Designing a minibinder against an SCP domain-containing protein

The target is an SCP domain-containing protein from Planctomycetaceae.

Target sequence: MTRMKLRGMVLSLFGCAVLFMGAESGTESKPLTEYKLIQQMYASATNHRARSGMFAQQLDEDLCRQAQAWANNMANRNMMYHGGGEQVVGRGYGSPEACVQGWINSPGHRMWVLGGNGRCGFGVQRSWSGQWYYAGVFR

Starting binder sequence: NMTDDEIVDFWSKEYKSLYKFFKKKYPDEKEARKKFLEFLKKAYELSKTNPDLEEAMKEADFDFDPDVDPDELLAALAAD

Here is the predicted structure of the unmutated complex.
């Protein structure tokens, strides 16, 4: 059976391009908090918190922008490093869930993921070498 | 640290269906590789604010018209 996806997609490519060009002034990009990979990190962290009796943090768009910018920086340099306090970073995990579990397994990272801060944000980017970089920011 | 050729070699295997489009559109392999690399650079910049773009590019299974502009294709993948 041939996966003959997407005659509709070819037709919509012209429509999408027109809409994309016409949206230069708008808020057309969806918030980082709505992307699947970010949601997967947030859900995993929230599940770990719930199992520890902790309240669910608020997934915050500004913190996601900060975390995403940091993940982008690490991916661009293909190097893991911290930018400051109240942050966790990860490299080489095959999924958002694996990364969050790795943070939970590390006491220094666990203090932020399971900490008392009310807000969180996550970011994720793949480098040119195919390496995954993750960041979490908490406030 | 990766050369342009190493980048193309790696990502053409990750995005097989996407690379097949470039090979159909640009029969000269050297040009197909160059155009694919140009596309990857644009996709990388877009991925900085679109974390799900990787999945769209990897999981797409399309056999589409080589007359489609690669920039329009990227926009469609990003909207997906």

Every structure here is modeled, and every statement about binding is a prediction drawn from those models rather than a measurement.

The first candidate makes two mutations in the starting binder, F10->K in helix 1 and Y44->Q in helix 3. F10 rests against the target's S129 and G130, and Y44 against its W128. The pair is predicted to render the binder far less potent at binding the target. No reliable bound arrangement emerges. Both mutations take an aromatic ring away from the same target loop, and either could be responsible.

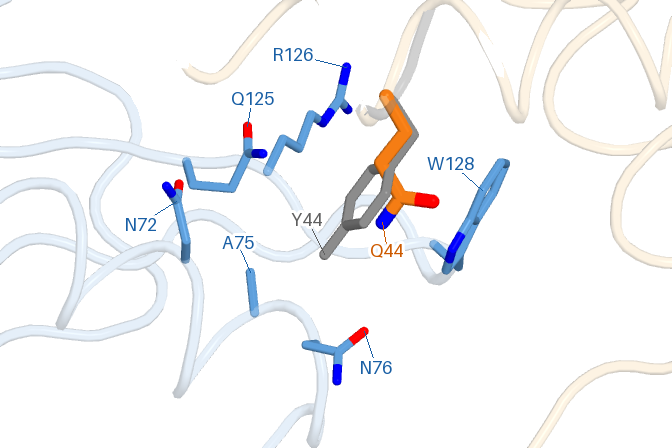
Y44->Q is overlaid on the earlier pose, with the old side chain gray, the new one orange, and target residues including N76 and W128 blue. These views use one predicted model apiece and draw its polar contacts as dashes; the text goes by what most predictions agree on, which may be fewer bonds.

The next candidate pairs Y44->E with E72->I. Y44 lies against the target's W128, while E72, in binder helix 5, has no lasting contact. Once these mutations are made, the binder is expected to grip the target much more loosely than the running best, still the starting design, does. Its placement becomes uncertain. A carboxylate is probably a poor substitute for a ring beside tryptophan, though the two effects cannot be separated.

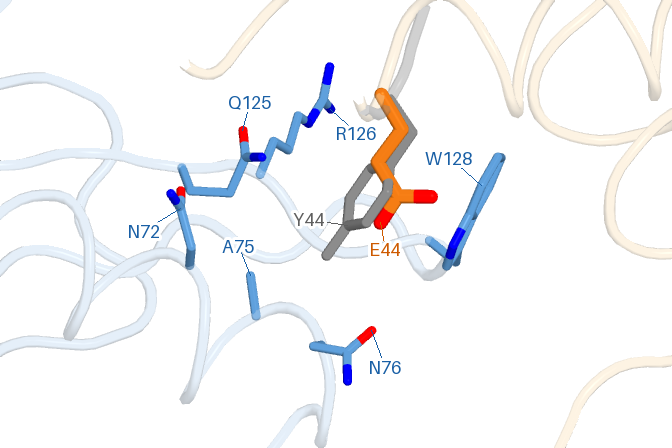
Y44->E is overlaid on the earlier pose near target residues N72, N76 and W128.

W11->H changes a helix 1 residue that touches the target's R126, W128 and G130 and hydrogen bonds to the W128 backbone. Once it is introduced, the predicted interaction weakens sharply, leaving no dependable pose. Histidine can also donate a hydrogen bond, but its smaller ring probably cannot reach the backbone while covering the same surface.

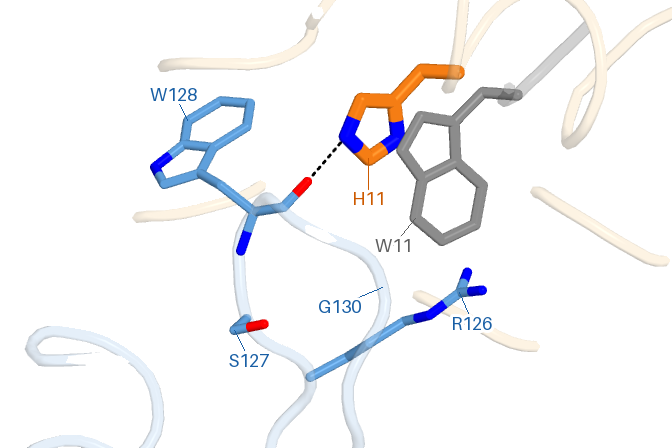
W11->H is shown with target residues R126, S127, W128 and G130.

Y44->L comes together with A76->I. The first replaces the ring beside the target's W128, and the second enlarges a helix 5 residue that grazes the target's C16. In the model they render the binder far less potent, with no well-defined complex. Hydrophobicity alone may be insufficient at position 44, although the added bulk at 76 could also be at fault.

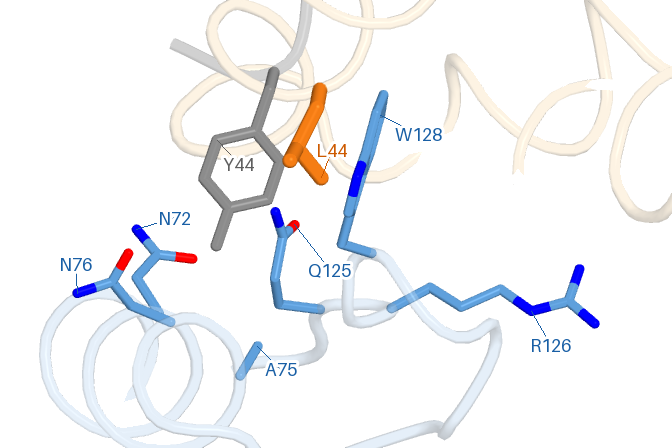
Y44->L is shown near target residues N72, N76 and W128.

P51->D alters the binder loop before helix 4, where proline nestles among the target's L32, Y35, L37 and I38. With this mutation, the binder is predicted to grip far more loosely than the running best does. The model cannot place it reliably, plausibly because burying a charge in this hydrophobic patch is costly and the loop loses proline's rigidity.

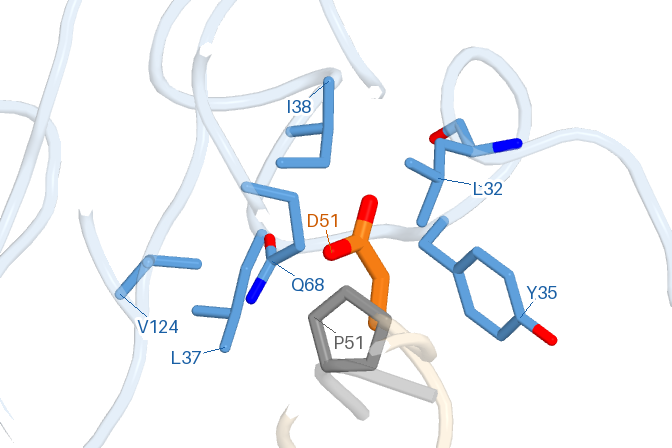
P51->D is overlaid on the earlier pose among target residues L32, Y35, L37 and I38.

E29->K and E38->K reverse two charges in binder helix 3, at positions without persistent target contacts. Once they are introduced, the predicted interaction persists at about the same strength. The binder shifts, but neither lysine finds a steady partner, which suggests that these positions matter little to recognition. The mutations are not kept.

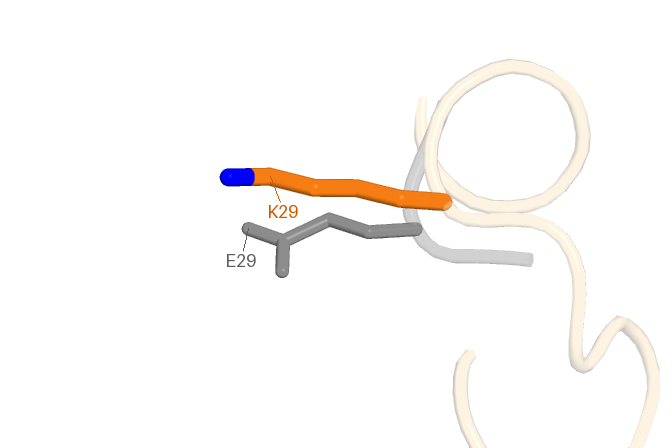
E29->K is shown with no target residue close enough to draw.

F10->W enlarges the helix 1 ring that lies on the target's S129 and G130. The mutation renders the binder much less potent in the prediction, and no convincing pose remains. Serine and glycine let a ring approach the target backbone closely, so the fit may leave little room for a larger indole.

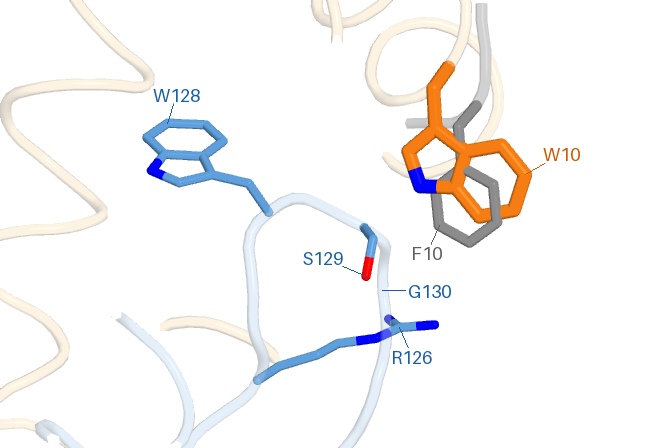
F10->W is shown with target residues R126, W128, S129 and G130.

E14->Y replaces a helix 1 glutamate that forms a salt bridge with the target's R126. Once it is made, the computed grip is far looser than that of the running best. The bound geometry is unresolved. Tyrosine can stack against arginine, but that apparently does not make up for the negative charge here.

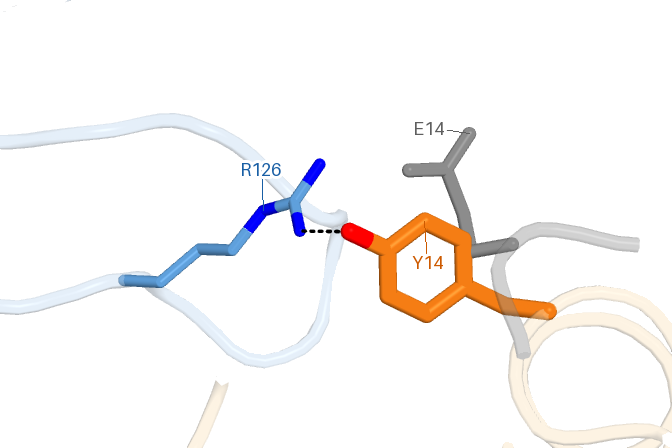
E14->Y is shown beside target residue R126.

D52->W acts at the start of binder helix 4, where aspartate touches the target's Y35 and K36 and hydrogen bonds to the backbone of its K36 and L37. With tryptophan introduced, the modeled interaction weakens greatly and has no settled arrangement. A small carboxylate is well suited to accepting hydrogen bonds from backbone amides, whereas tryptophan cannot do so and probably crowds the site.

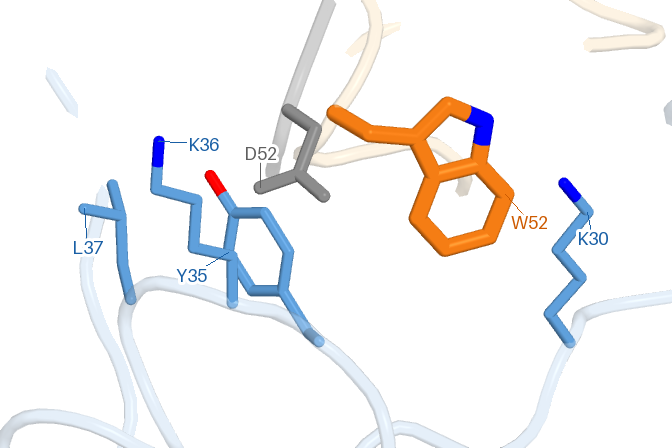
D52->W is shown with target residues Y35, K36 and L37.

P51->M puts a flexible hydrophobic side chain where the binder's proline meets the target's L32, Y35, L37 and I38. It is predicted to render the binder far less potent. No trustworthy pose is found, which suggests that matching the patch's nonpolar character is not enough without proline's compact shape or backbone constraint.

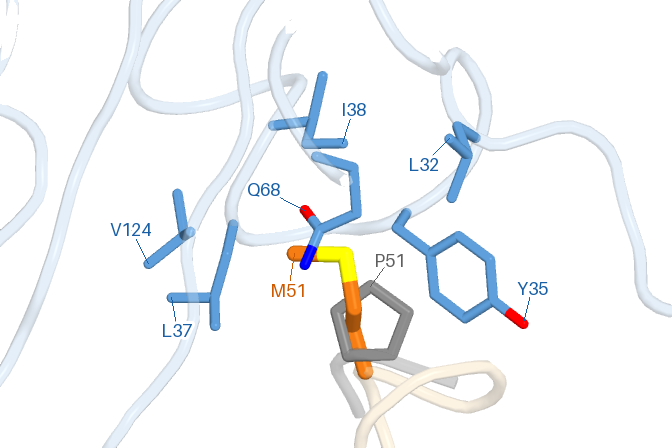
P51->M is shown among target residues L32, Y35, L37 and I38.

M2->T shortens a residue in the binder's N-terminal loop that leans on the target's S129. Once it is made, the binder is expected to grip more loosely than the running best does. The pose shifts and threonine only brushes S129, so methionine's reach probably supplies useful packing.

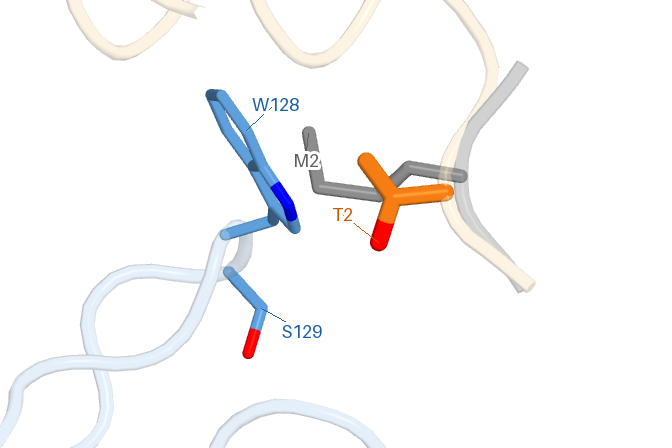
M2->T is shown near target residues W128 and S129.

P51->F offers an aromatic ring to the target's L32, Y35, L37 and I38 in place of the binder's proline. Once it is introduced, the predicted interaction weakens severely, and the binder has no clear placement. Charged, flexible and aromatic replacements all fare alike, pointing to a need for proline's own geometry.

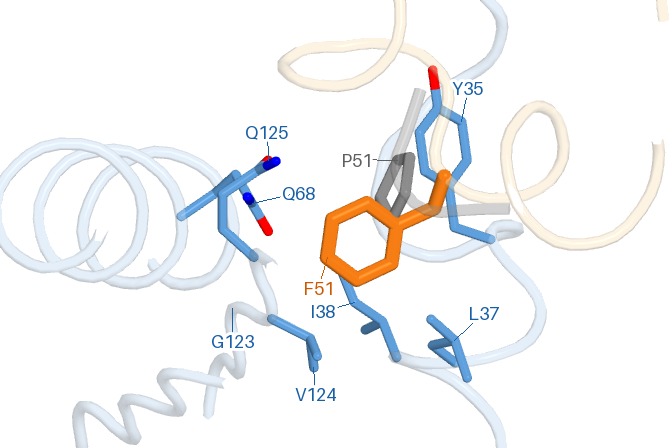
P51->F is shown with target residues including Y35, L37, I38 and V124.

W11->M removes the binder indole that covers the target's R126, W128 and G130 and bonds to the W128 backbone. This renders the binder far less potent in the model, with no reliable complex. Methionine has neither a broad ring nor a side-chain hydrogen bond donor. Together with the histidine result, this suggests that neither hydrophobicity nor a donor suffices alone.

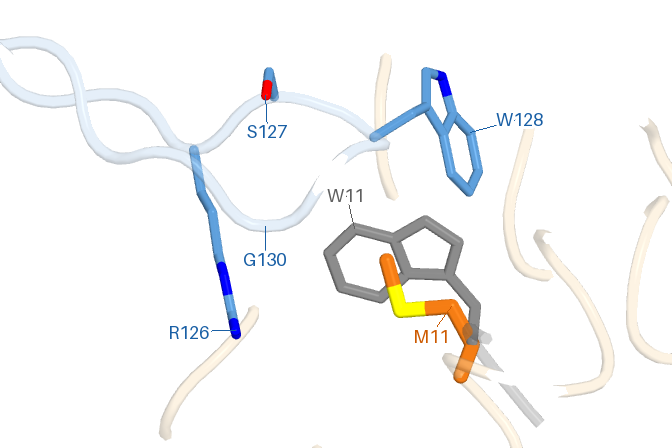
W11->M is shown with target residues R126, S127, W128 and G130.

V68->D, in the binder loop before helix 5, is combined with A75->S within that helix. Neither original residue contacts the target consistently. Once both mutations are made, the binder is predicted to grip more tightly than the running best does, and this candidate takes its place. The pose shifts, with D68 lying against the target's L6 and S75 skimming its L13. These polar-to-nonpolar contacts do not readily explain the gain, and neither mutation can be credited alone.

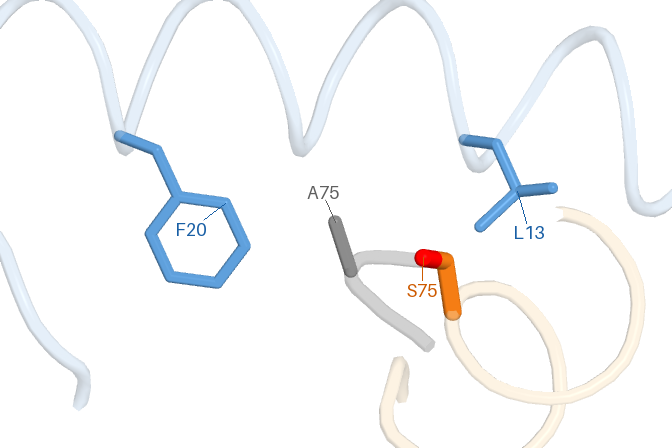
A75->S is shown near target residues L13 and F20.

On this new background, A60->V changes a binder loop residue with no regular target contact, and S75->A reverts the serine that skims the target's L13. Once they are introduced, the computed interaction weakens greatly, and the pose becomes uncertain. A branched valine may disturb the loop, or the serine may matter more than its light contact implies. The contacts do not settle the question.

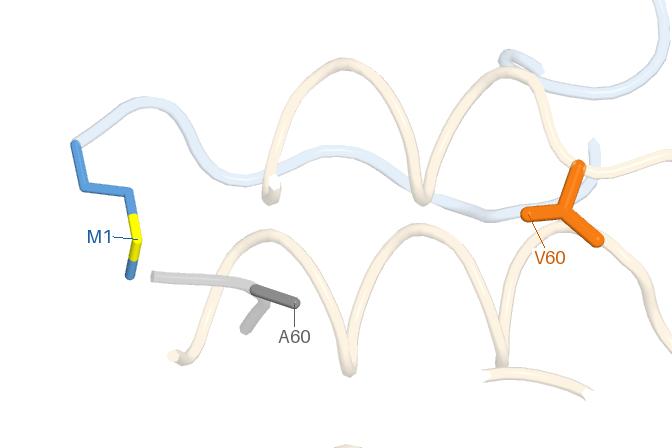
A60->V is overlaid on the earlier pose near target residue M1.

Y44->Q is now made alone. In the running best, this tyrosine both lies against the target's W128 and hydrogen bonds to the backbone of its N76. The mutation is predicted to render the binder much less potent, without a dependable pose. Losing Y44 is therefore damaging by itself on this background. Glutamine can form hydrogen bonds, but it probably lacks the reach and flat surface needed to serve both partners.

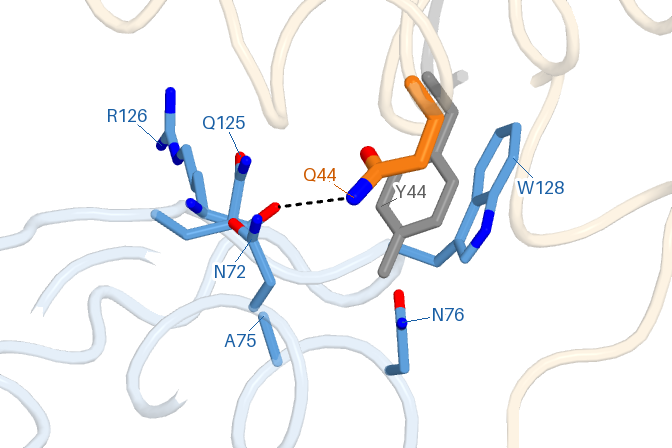
Y44->Q is shown with target residues including N72, N76 and W128.

D80->A removes the acidic side chain from the binder's C-terminal residue, which lightly contacts the target's K30. Once it is made, the binder is expected to grip more tightly than the running best does, and the mutation is carried forward. A80 only grazes the target's M9, but elsewhere binder F62 gains packing against target L6, binder D65 meets target R7, and binder D68 forms a salt bridge with that arginine. The benefit may thus be indirect, through a better seating of the loop before helix 5.

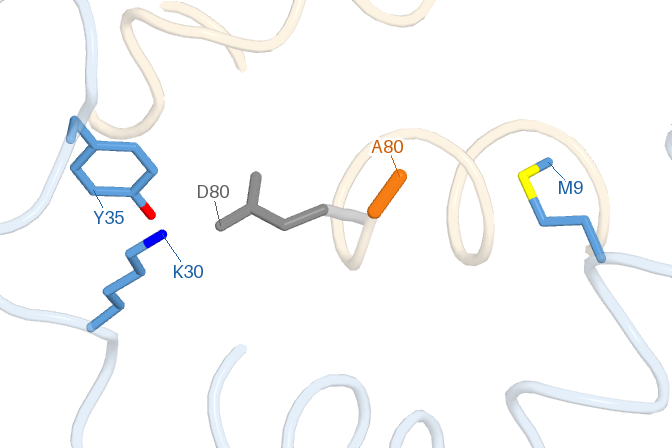
D80->A is shown with target residues M9, K30 and Y35.

E54->H replaces a helix 4 glutamate that forms a salt bridge with the target's R126 and touches its W132. Once it is introduced, the predicted interaction strengthens, making this candidate the running best. H54 hydrogen bonds to the target's Q125 and lies against both R126 and W132. Binder E55 and A76 gain contacts with target L37 and M9 respectively, while binder P51 loses target L37 and binder D65 loses target R7. A ring that both packs and hydrogen bonds plausibly outweighs the lost salt bridge, especially as binder E14 still pairs with R126.

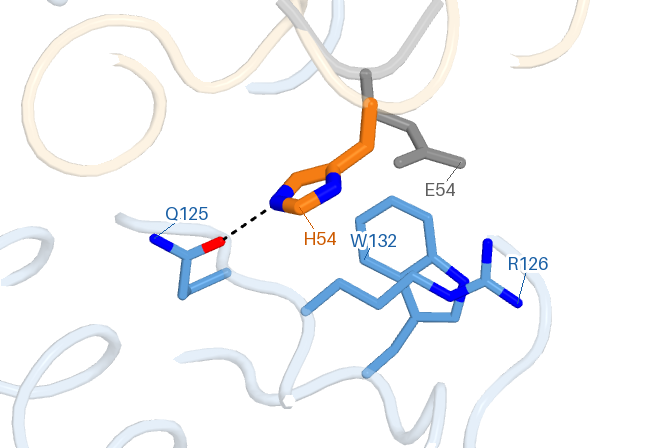
E54->H is shown with target residues Q125, R126 and W132.

Another candidate combines W11->P with A76->Y. Binder W11 covers the target's R126, W128 and G130 and bonds to the W128 backbone, while A76 rests on the target's M9. Together they are predicted to render the binder far less potent, and neither is kept. No credible pose remains. Proline removes the indole and probably disrupts helix 1, though tyrosine may also be too large at position 76.

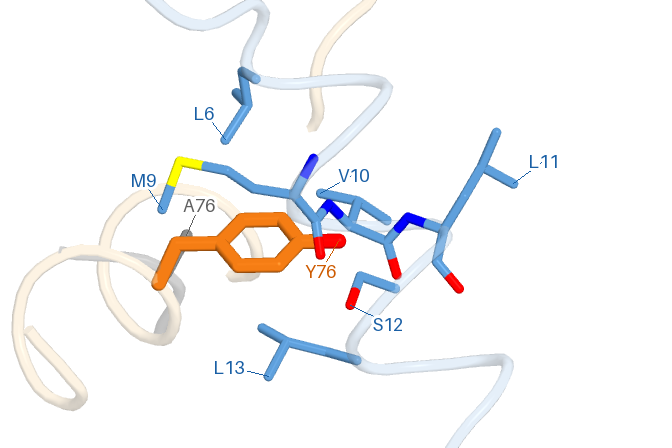
A76->Y is overlaid on the earlier pose near target residues including L6, M9, V10 and L13.

The best design overall carries E54->H, V68->D, A75->S and D80->A. It is predicted to bind far better than the starting design, and its interface is modeled with confidence.

Final binder sequence: NMTDDEIVDFWSKEYKSLYKFFKKKYPDEKEARKKFLEFLKKAYELSKTNPDLHEAMKEADFDFDPDDDPDELLSALAAA

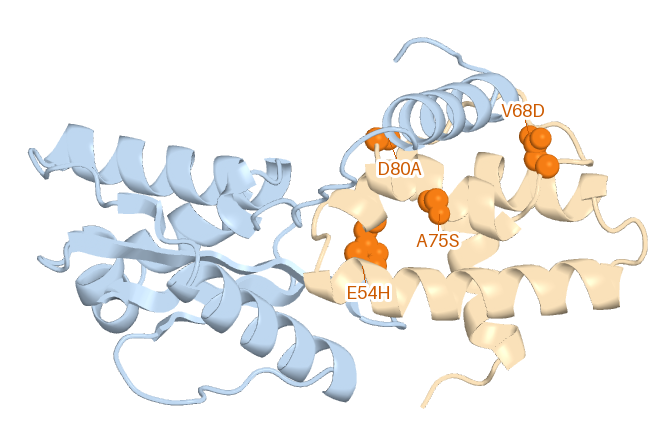
The whole final complex is shown with the target pale blue, the binder pale orange, and side chains that differ from the start as orange spheres.

The predictions favor a binder that surrounds the target's segment from R126 to G130 with closely fitted aromatic side chains: phenylalanine at 10, tryptophan at 11 and tyrosine at 44, the latter two also hydrogen bonding to the target backbone. Methionine at binder position 2 adds reach toward target S129. Around the target's R126, they favor glutamate at 14 for charge pairing and histidine at 54 for packing and a hydrogen bond to target Q125. At the target's patch from L32 to I38, they favor a compact proline at 51 followed by a small hydrogen bond acceptor, aspartate, at 52.

The binder's C-terminal region, which faces the target's L6 and M9, appears more adjustable. There the predictions favor aspartate at 68 together with serine at 75, and alanine over aspartate at 80, though the reasons are less clear. They give no reward for reversing the charges at binder positions 29 and 38 together. They argue against enlarging the binder's F10, shrinking its W11 or Y44, replacing its P51, or exchanging its E14 or D52 for a bulky aromatic residue.